# A minibinder against a quercetin dioxygenase-like cupin

The target is a quercetin dioxygenase-like cupin family protein.

Target sequence: MVDLEAQTQTHLEKASTAEHGRSAELVVQDGPLRQSVLALAEGAELSEHDAPPAASILVLRGAIDVVAESGTTVLETGMLAEIPHERHSVKAEVDSVFLLTAVTDI

Starting minibinder: QNLFGGSYDDAINEVMFEQMFDELGMSLAERKAAVKKFKAMSTSQKYDFMWNYQQEMKRREAQQ

Predicted complex (target, then binder):
Amino acid sequence: MVDLEAQTQTHLEKASTAEHGRSAELVVQDGPLRQSVLALAEGAELSEHDAPPAASILVLRGAIDVVAESGTTVLETGMLAEIPHERHSVKAEVDSVFLLTAVTDI
Amino acid sequence: QNLFGGSYDDAINEVMFEQMFDELGMSLAERKAAVKKFKAMSTSQKYDFMWNYQQEMKRREAQQ
Repeated sequence: MVDLEAQTQTHLEKASTAEHGRSAELVVQDGPLRQSVLALAEGAELSEHDAPPAASILVLRGAIDVVAESGTTVLETGMLAEIPHERHSVKAEVDSVFLLTAVTDI
Repeated sequence: QNLFGGSYDDAINEVMFEQMFDELGMSLAERKAAVKKFKAMSTSQKYDFMWNYQQEMKRREAQQ
């Protein structure tokens, strides 16, 4: 069982002291279902990468940009979006925490 | 940084390895060996490795 409010606080603190301004924890792995909590300090990013077969992103705190060739989507606290099926990056506008959900190998 | 590659899992694993390197105070040689070993693992071995690392760090944090 995971307390996302506690995870948010923990990972914000870890990201704020990390050399690259980033922190992550795998919180759910149930076969192909994976959920990770990520924190990015302001201006830090999750570098451009491929989309998994299916994924969503839920912002737990702050605001992030999901940057893809098709455009940039801004997500703020409480917003949930599907991940575009293309290469993308995630950049924090402010100190941010988000929950990534992915389904792989289905 | 691009420790592993361009997949979704690679991006997440890169962040988690940065944390591990810092939390354990790993030397450059230890970091290189850990990356090489991790790349050789199967998908399930990779998840077990990171899950077990996270549980160990939580245990240490609870003990202060």

All structures and effects on binding described here are computational predictions, not measurements.

## Helices 1 and 3 of the binder

The first variant changes binder isoleucine 12 to leucine and tyrosine 47 to isoleucine. Ile12, on helix 1, rests against target Leu38. Tyr47, on helix 3, lies against target Gln29 and Arg34 and hydrogen-bonds to the arginine. The calculation is indifferent, so the starting sequence remains the working design. Both replacements keep the packing, although the hydrogen bond disappears, which suggests that nonpolar bulk at position 47 matters more than the hydroxyl.

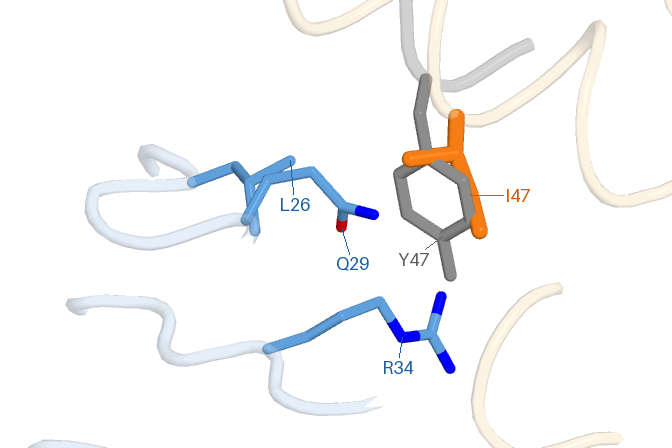
Binder tyrosine 47 to isoleucine beside target Leu26, Gln29 and Arg34, with the old side chain gray, the new one orange and target residues blue. Each close-up shows one of several predicted models, with close polar atoms joined by dashes; the discussion ignores those that don't recur across predictions.

The next variant takes alanine 11 to proline and isoleucine 12 to lysine. Ala11 touches target Leu46 and His49, next to the contact between Ile12 and target Leu38. The pair is strongly disfavored by the calculation and is dropped. No reliable bound arrangement emerges. Proline may disrupt helix 1, and lysine would bring a charge to a nonpolar patch, so either could be responsible.

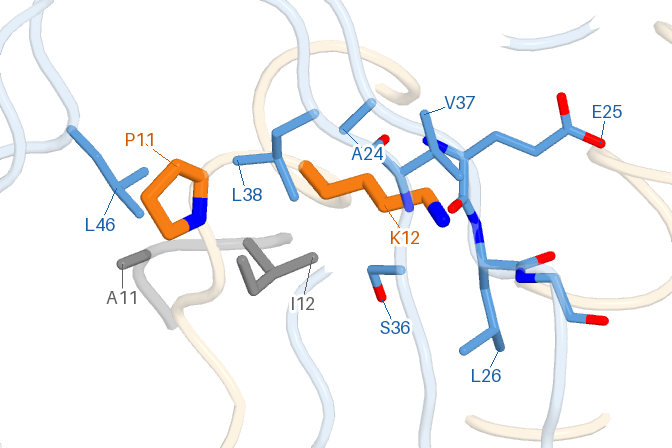
Alanine 11 to proline and isoleucine 12 to lysine, overlaid on the earlier pose near target Ser36, Leu38 and Leu46.

Glutamate 18 to asparagine is paired with glutamine 54 to isoleucine. Glu18, on helix 1, touches target His20 and forms a salt bridge with target Arg22. Gln54, on helix 3, lies along target Glu25 and Leu26 and hydrogen-bonds to the latter's backbone. This variant is expected to be a weaker binder and is not kept. Asn18 only grazes target Arg22, Ile54 finds no lasting partner, and binder Gln19 and Tyr47 lose their hydrogen bonds too. The missing polar contacts probably account for the decline.

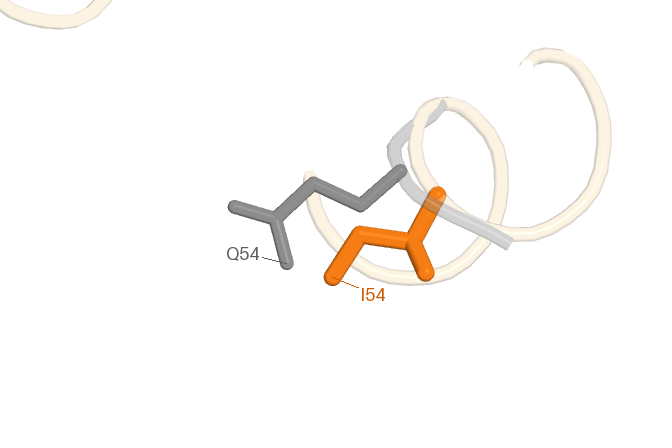
Glutamine 54 to isoleucine, with the old binder overlaid on the new pose.

Within helix 3, threonine 43 to glutamate accompanies glutamate 61 to glutamine. Thr43 has no regular contact with the target, while Glu61 forms a salt bridge with target Lys14. Predicted binding is about the same, and the working design stands. Glu43 also stays clear of the target, and Gln61 scarcely reaches the lysine. That salt bridge seems dispensable, as ion pairs exposed to water often are.

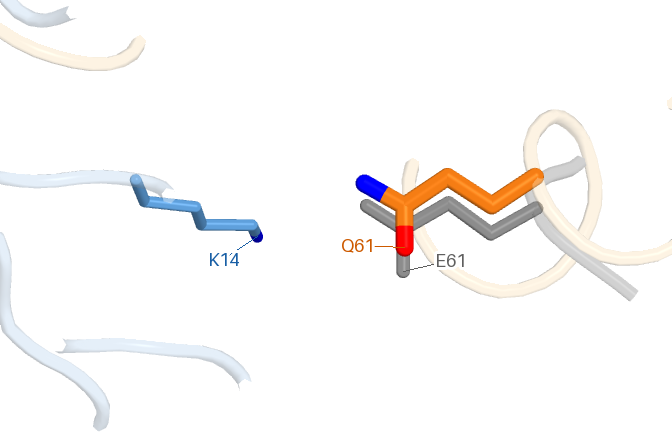
Glutamate 61 to glutamine beside target Lys14.

Another variant combines isoleucine 12 to leucine with glutamate 61 to aspartate, altering the residues that meet target Leu38 and Lys14, respectively. The calculation shows no clear preference, and neither mutation is retained. Leu12 preserves the nonpolar contact, whereas the shorter Asp61 loses the salt bridge. Position 12 apparently accepts either isomer, and the ion pair again looks unimportant.

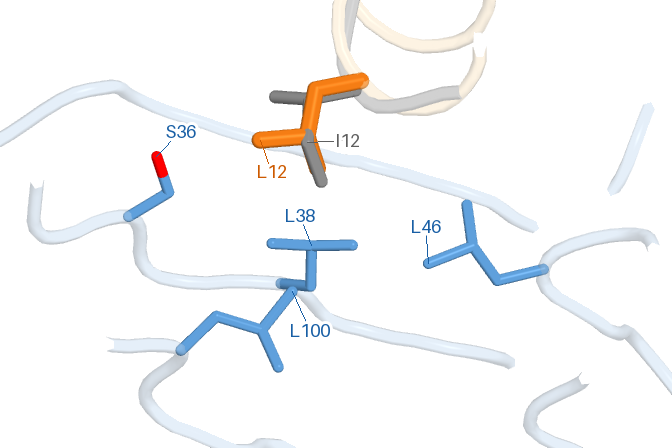
Isoleucine 12 to leucine among target Ser36, Leu38, Leu46 and Leu100.

## The N-terminal loop and nearby contacts

Glycine 6 to aspartate, in the binder's loop before helix 1, comes with alanine 11 to valine. Gly6 makes a backbone-to-backbone hydrogen bond with target Asp50, and Ala11 sits against target Leu46 and His49. The calculation favors this variant, which becomes the working design.

Asp6 keeps the backbone bond, touches target His49 and forms a salt bridge with target Arg87, despite the like charge of nearby Asp50. Val11 meets the same partners as alanine did, while binder Tyr8 loses contact with the histidine. The gain could come from the ion pair, fuller nonpolar packing or both.

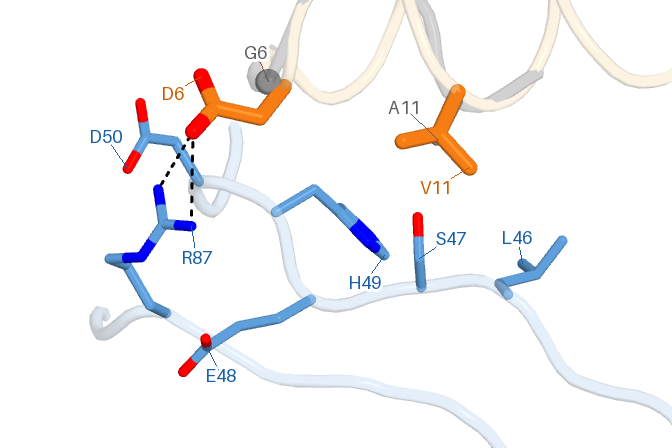
Glycine 6 to aspartate and alanine 11 to valine near target Leu46, His49, Asp50 and Arg87.

The following variant returns aspartate 6 to glycine and changes tyrosine 8 to glutamine. Asp6 carries the bridge to target Arg87, and Tyr8 nestles against target Pro52, Leu100 and Ala102. Expected binding hardly moves, so Asp6 and Tyr8 stay. Gly6 retains only the backbone bond, Gln8 touches target His49, Pro52 and Leu100, and binder Ile12 adds contacts with target Ser36 and Leu100. Either the salt bridge contributes little or the rearranged packing compensates for it.

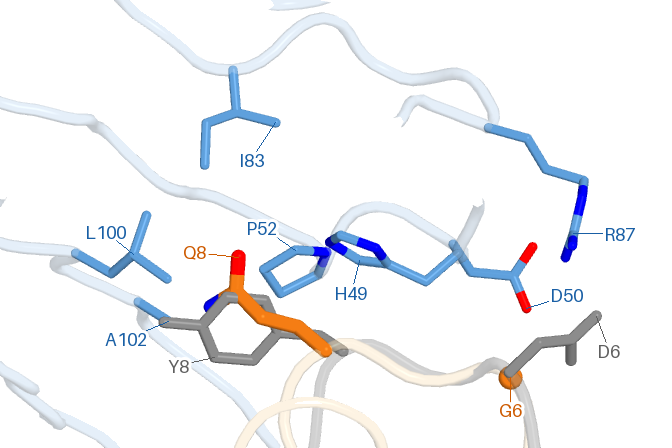
Tyrosine 8 to glutamine and aspartate 6 to glycine near target His49, Asp50, Pro52, Arg87 and Leu100.

Serine 7 to leucine is tried with tyrosine 47 to asparagine. Ser7 only brushes target His49 and Asp50. Tyr47 lies against target Gln29 and Arg34 and, in this working design, hydrogen-bonds to target Asp105. A much weaker binder is predicted, and the variant is discarded.

Leu7 makes only slight contact with target Asp50, and Asn47 keeps only target Arg34. Among other shifts, binder Ile12 trades target Leu38 for Leu100. Since isoleucine was tolerated at position 47, asparagine may be too small and polar there, though an effect of leucine on the loop cannot be excluded.

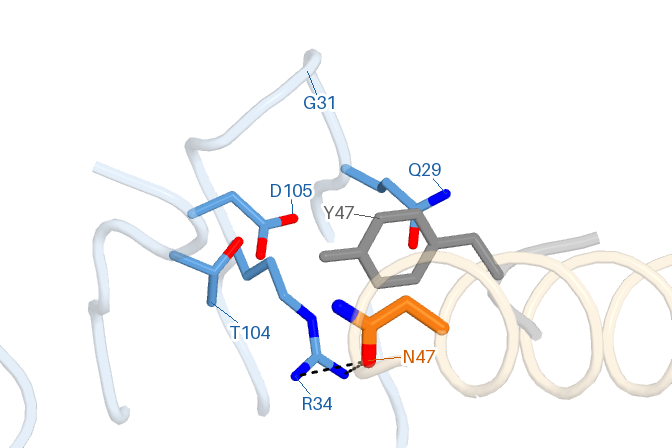
Tyrosine 47 to asparagine near target Gln29, Arg34 and Asp105.

Next come aspartate 6 to phenylalanine and valine 11 to glycine. Asp6 engages target His49, Asp50 and Arg87, and Val11 covers target Leu46 and His49. The calculation rates the variant about level with the working design, which is retained. The binder shifts its pose, leaving Phe6 without a stable partner and Gly11 with only faint contacts. Binder Tyr8 and Asp9 lose interactions, but Ile12 gains target Ser36 and Leu100, and Ser44 hydrogen-bonds to target Asp105. The new pose may offset the losses.

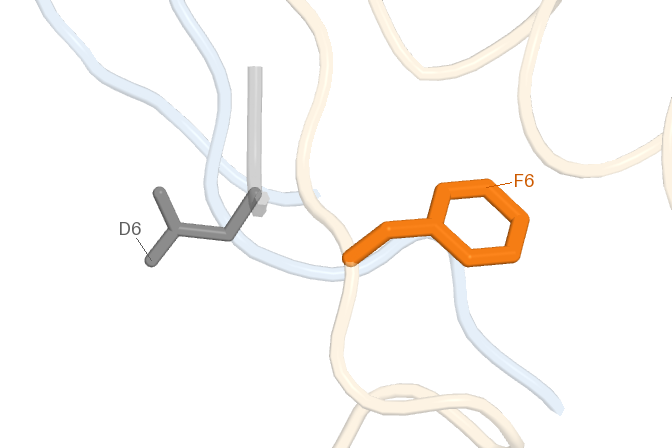
Aspartate 6 to phenylalanine, with the old binder superimposed on the new pose.

## Helix 1 along target residues 18 to 24

Valine 15 to arginine is combined with glutamate 18 to lysine. Val15 lies across target Arg22, Ser23 and Ala24, while Glu18 touches target His20 and pairs with Arg22. The calculation heavily disfavors the combination, and it is set aside. It yields no dependable pose from which to read contacts. Repulsion is a likely cause, since both new side chains would bring positive charge toward target Arg22, and arginine may also be too large for the valine's place.

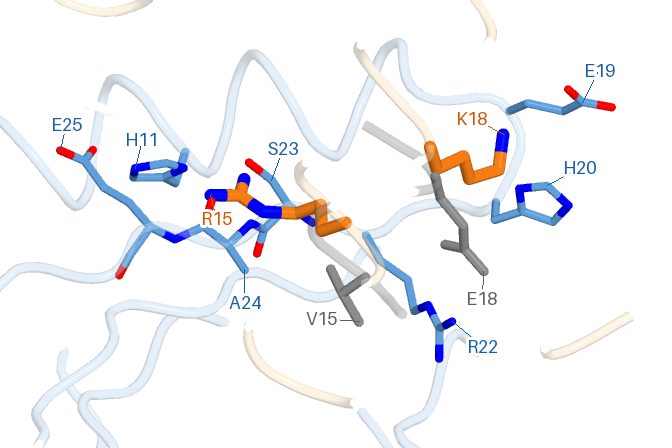
Valine 15 to arginine and glutamate 18 to lysine, overlaid on the earlier pose near target His20, Arg22, Ser23 and Ala24.

A further variant changes glutamine 19 to asparagine and alanine 40 to lysine. Gln19 hydrogen-bonds to target Ser23 and the backbone of target Ala24, whereas Ala40, on helix 2, makes no lasting contact. This is expected to be a stronger binder, and both mutations enter the working design. Asn19 keeps those bonds, settles against Ser23 and adds a bond to the backbone of target Arg22. Lys40 remains off the interface, so the shorter amide is the likelier cause, although it is not tested alone.

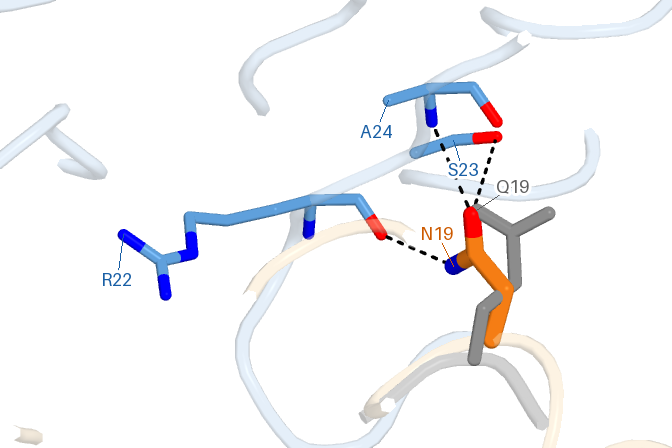
Glutamine 19 to asparagine beside target Arg22, Ser23 and Ala24.

Valine 15 to arginine and glutamate 18 to lysine are now applied to the design carrying Asn19 and Lys40. Val15 still spans target Arg22 to Ala24, and Glu18 still meets target His20 and Arg22. Predicted binding falls sharply, and the working design is unchanged. Once more the binder cannot be placed with confidence, consistent with crowding or repulsion around the target arginine.

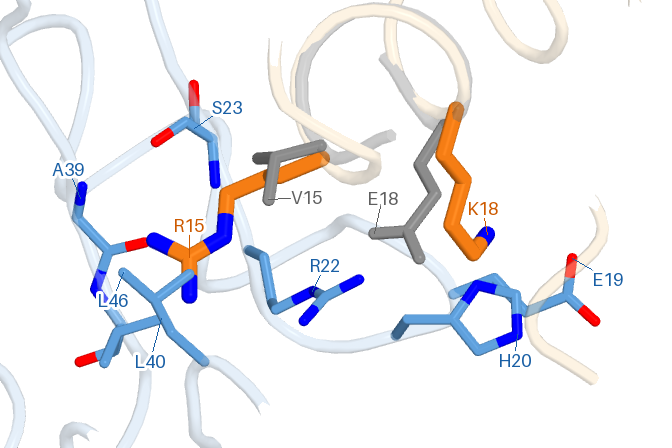
Valine 15 to arginine and glutamate 18 to lysine, superimposed on the earlier pose near target Glu19, His20, Arg22 and Ser23.

Valine 11 to tryptophan is paired with aspartate 22 to glutamate. Val11 contacts target Leu46 and His49, and binder Asp22 hydrogen-bonds to the backbone of target Glu19, close to its like charge. The variant is disfavored by the calculation and left behind.

Trp11 exchanges target Leu46 for Ser47, while binder Glu22 loses the backbone bond and lies against the acidic Glu19. Binder Asn19 also loses its bond to target Ser23, although Asp48 and Trp51 gain contacts. The large indole may unseat helix 1, or the longer acid may suffer repulsion without a compensating bond.

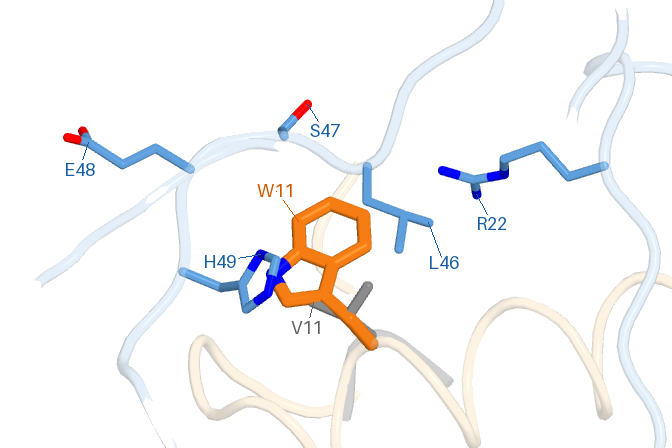
Valine 11 to tryptophan near target Arg22, Leu46, Ser47 and His49.

Asparagine 19 to serine is made alone. Asn19 hydrogen-bonds to target Ser23 and to the backbone of target Arg22 and Ala24. The calculation favors serine, which is carried forward. Ser19 keeps only the Ala24 bond, so richer hydrogen bonding at this position cannot explain the gain.

Elsewhere, binder Tyr8, Asp22 and Asp48 gain contacts with target His49, Ala18 and Gln29, respectively, while others lapse, including the bridge from binder Asp9 to target Arg34. A smaller side chain may let the helix seat more comfortably, which would fit the progression from glutamine through asparagine to serine.

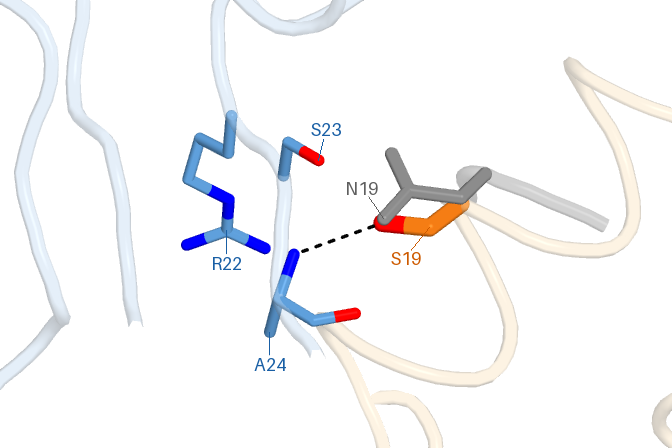
Asparagine 19 to serine beside target Arg22, Ser23 and Ala24.

## Polar side chains on helices 1 and 3

Aspartate 9 to glutamine comes with glutamate 14 to leucine. Asp9 now touches target Thr104, and Glu14 forms a salt bridge with target Arg22. The result is expected to be a far weaker binder and is not adopted. Gln9 maintains the threonine contact, but Leu14 hardly reaches the arginine. Loss of that salt bridge is the most plausible cause, though both mutations remove negative charge and their effects are not separated.

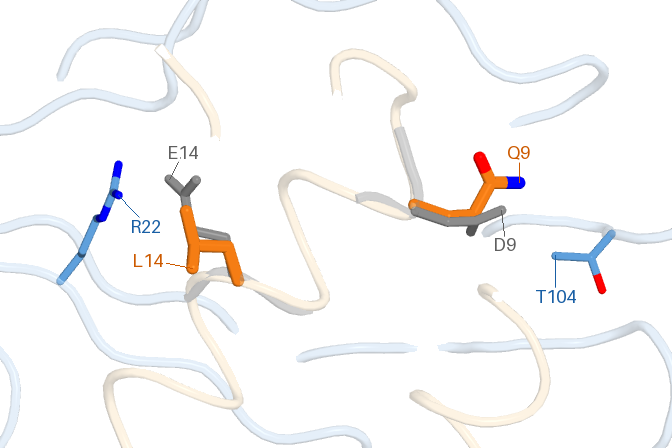
Aspartate 9 to glutamine and glutamate 14 to leucine with target Arg22 and Thr104.

Serine 7 to asparagine is joined by glutamine 54 to isoleucine. Ser7 skims target His49 and Asp50, while Gln54 touches target Glu25 and hydrogen-bonds to the backbone of target Leu26. The calculation disfavors the pair, and the working design holds.

Asn7 is as peripheral as serine, and Ile54 touches both Glu25 and Leu26 but cannot supply the hydrogen bond. Binder Asp22 also loses target Ala18, and binder Arg31 its bridge to target Glu19. Both variants containing Ile54 fare worse, which implicates the backbone bond without isolating it.

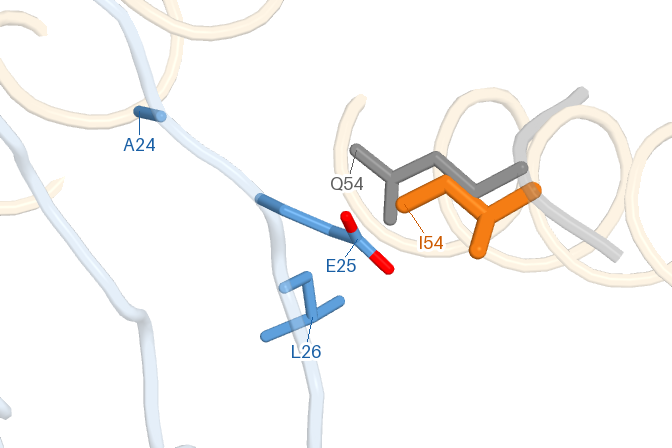
Glutamine 54 to isoleucine beside target Ala24, Glu25 and Leu26.

## The interface as a whole

The best design carries glycine 6 to aspartate, alanine 11 to valine, glutamine 19 to serine and alanine 40 to lysine. It is expected to be a much stronger binder than the start, and its interface is predicted with confidence.

Final sequence: QNLFGDSYDDVINEVMFESMFDELGMSLAERKAAVKKFKKMSTSQKYDFMWNYQQEMKRREAQQ

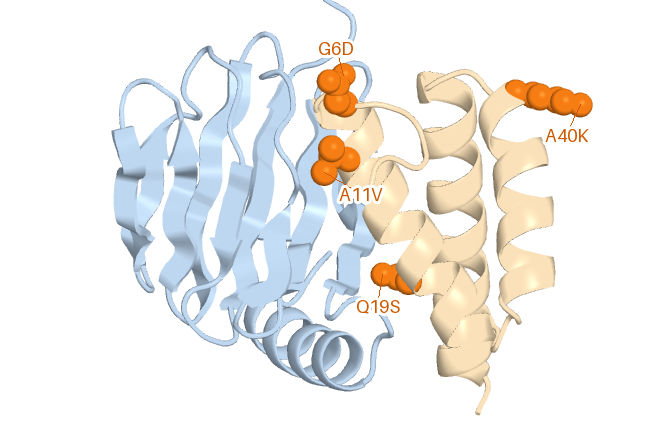
The final complex, with the target pale blue, the binder pale orange and side chains that differ from the start as orange spheres.

The predictions favor a binder that complements the target strand from Arg22 to Leu26. Acidic residues at binder positions 14 and 18 pair with the arginine, and a compact nonpolar residue at 15 lies beside it. A small polar residue at 19 and a glutamine at 54 hydrogen-bond to the strand's backbone. Only the preference for serine at 19 rests on a single mutation, and the rest are inferred from pairs.

Around this center, the predictions favor isoleucine or leucine at binder position 12 and a sizeable hydrophobic side chain at 47. Binder Met16 and Trp51 add packing but are never varied. Asp6 and Val11 help together, yet neither appears indispensable, and the charge at 61 seems to matter little. The changes to avoid, as judged by the calculation, are those that remove acids or add positive charge near target Arg22, put proline or lysine into the nonpolar contacts of helix 1, crowd position 11, leave a small polar residue at 47 or give up the hydrogen bond at 54.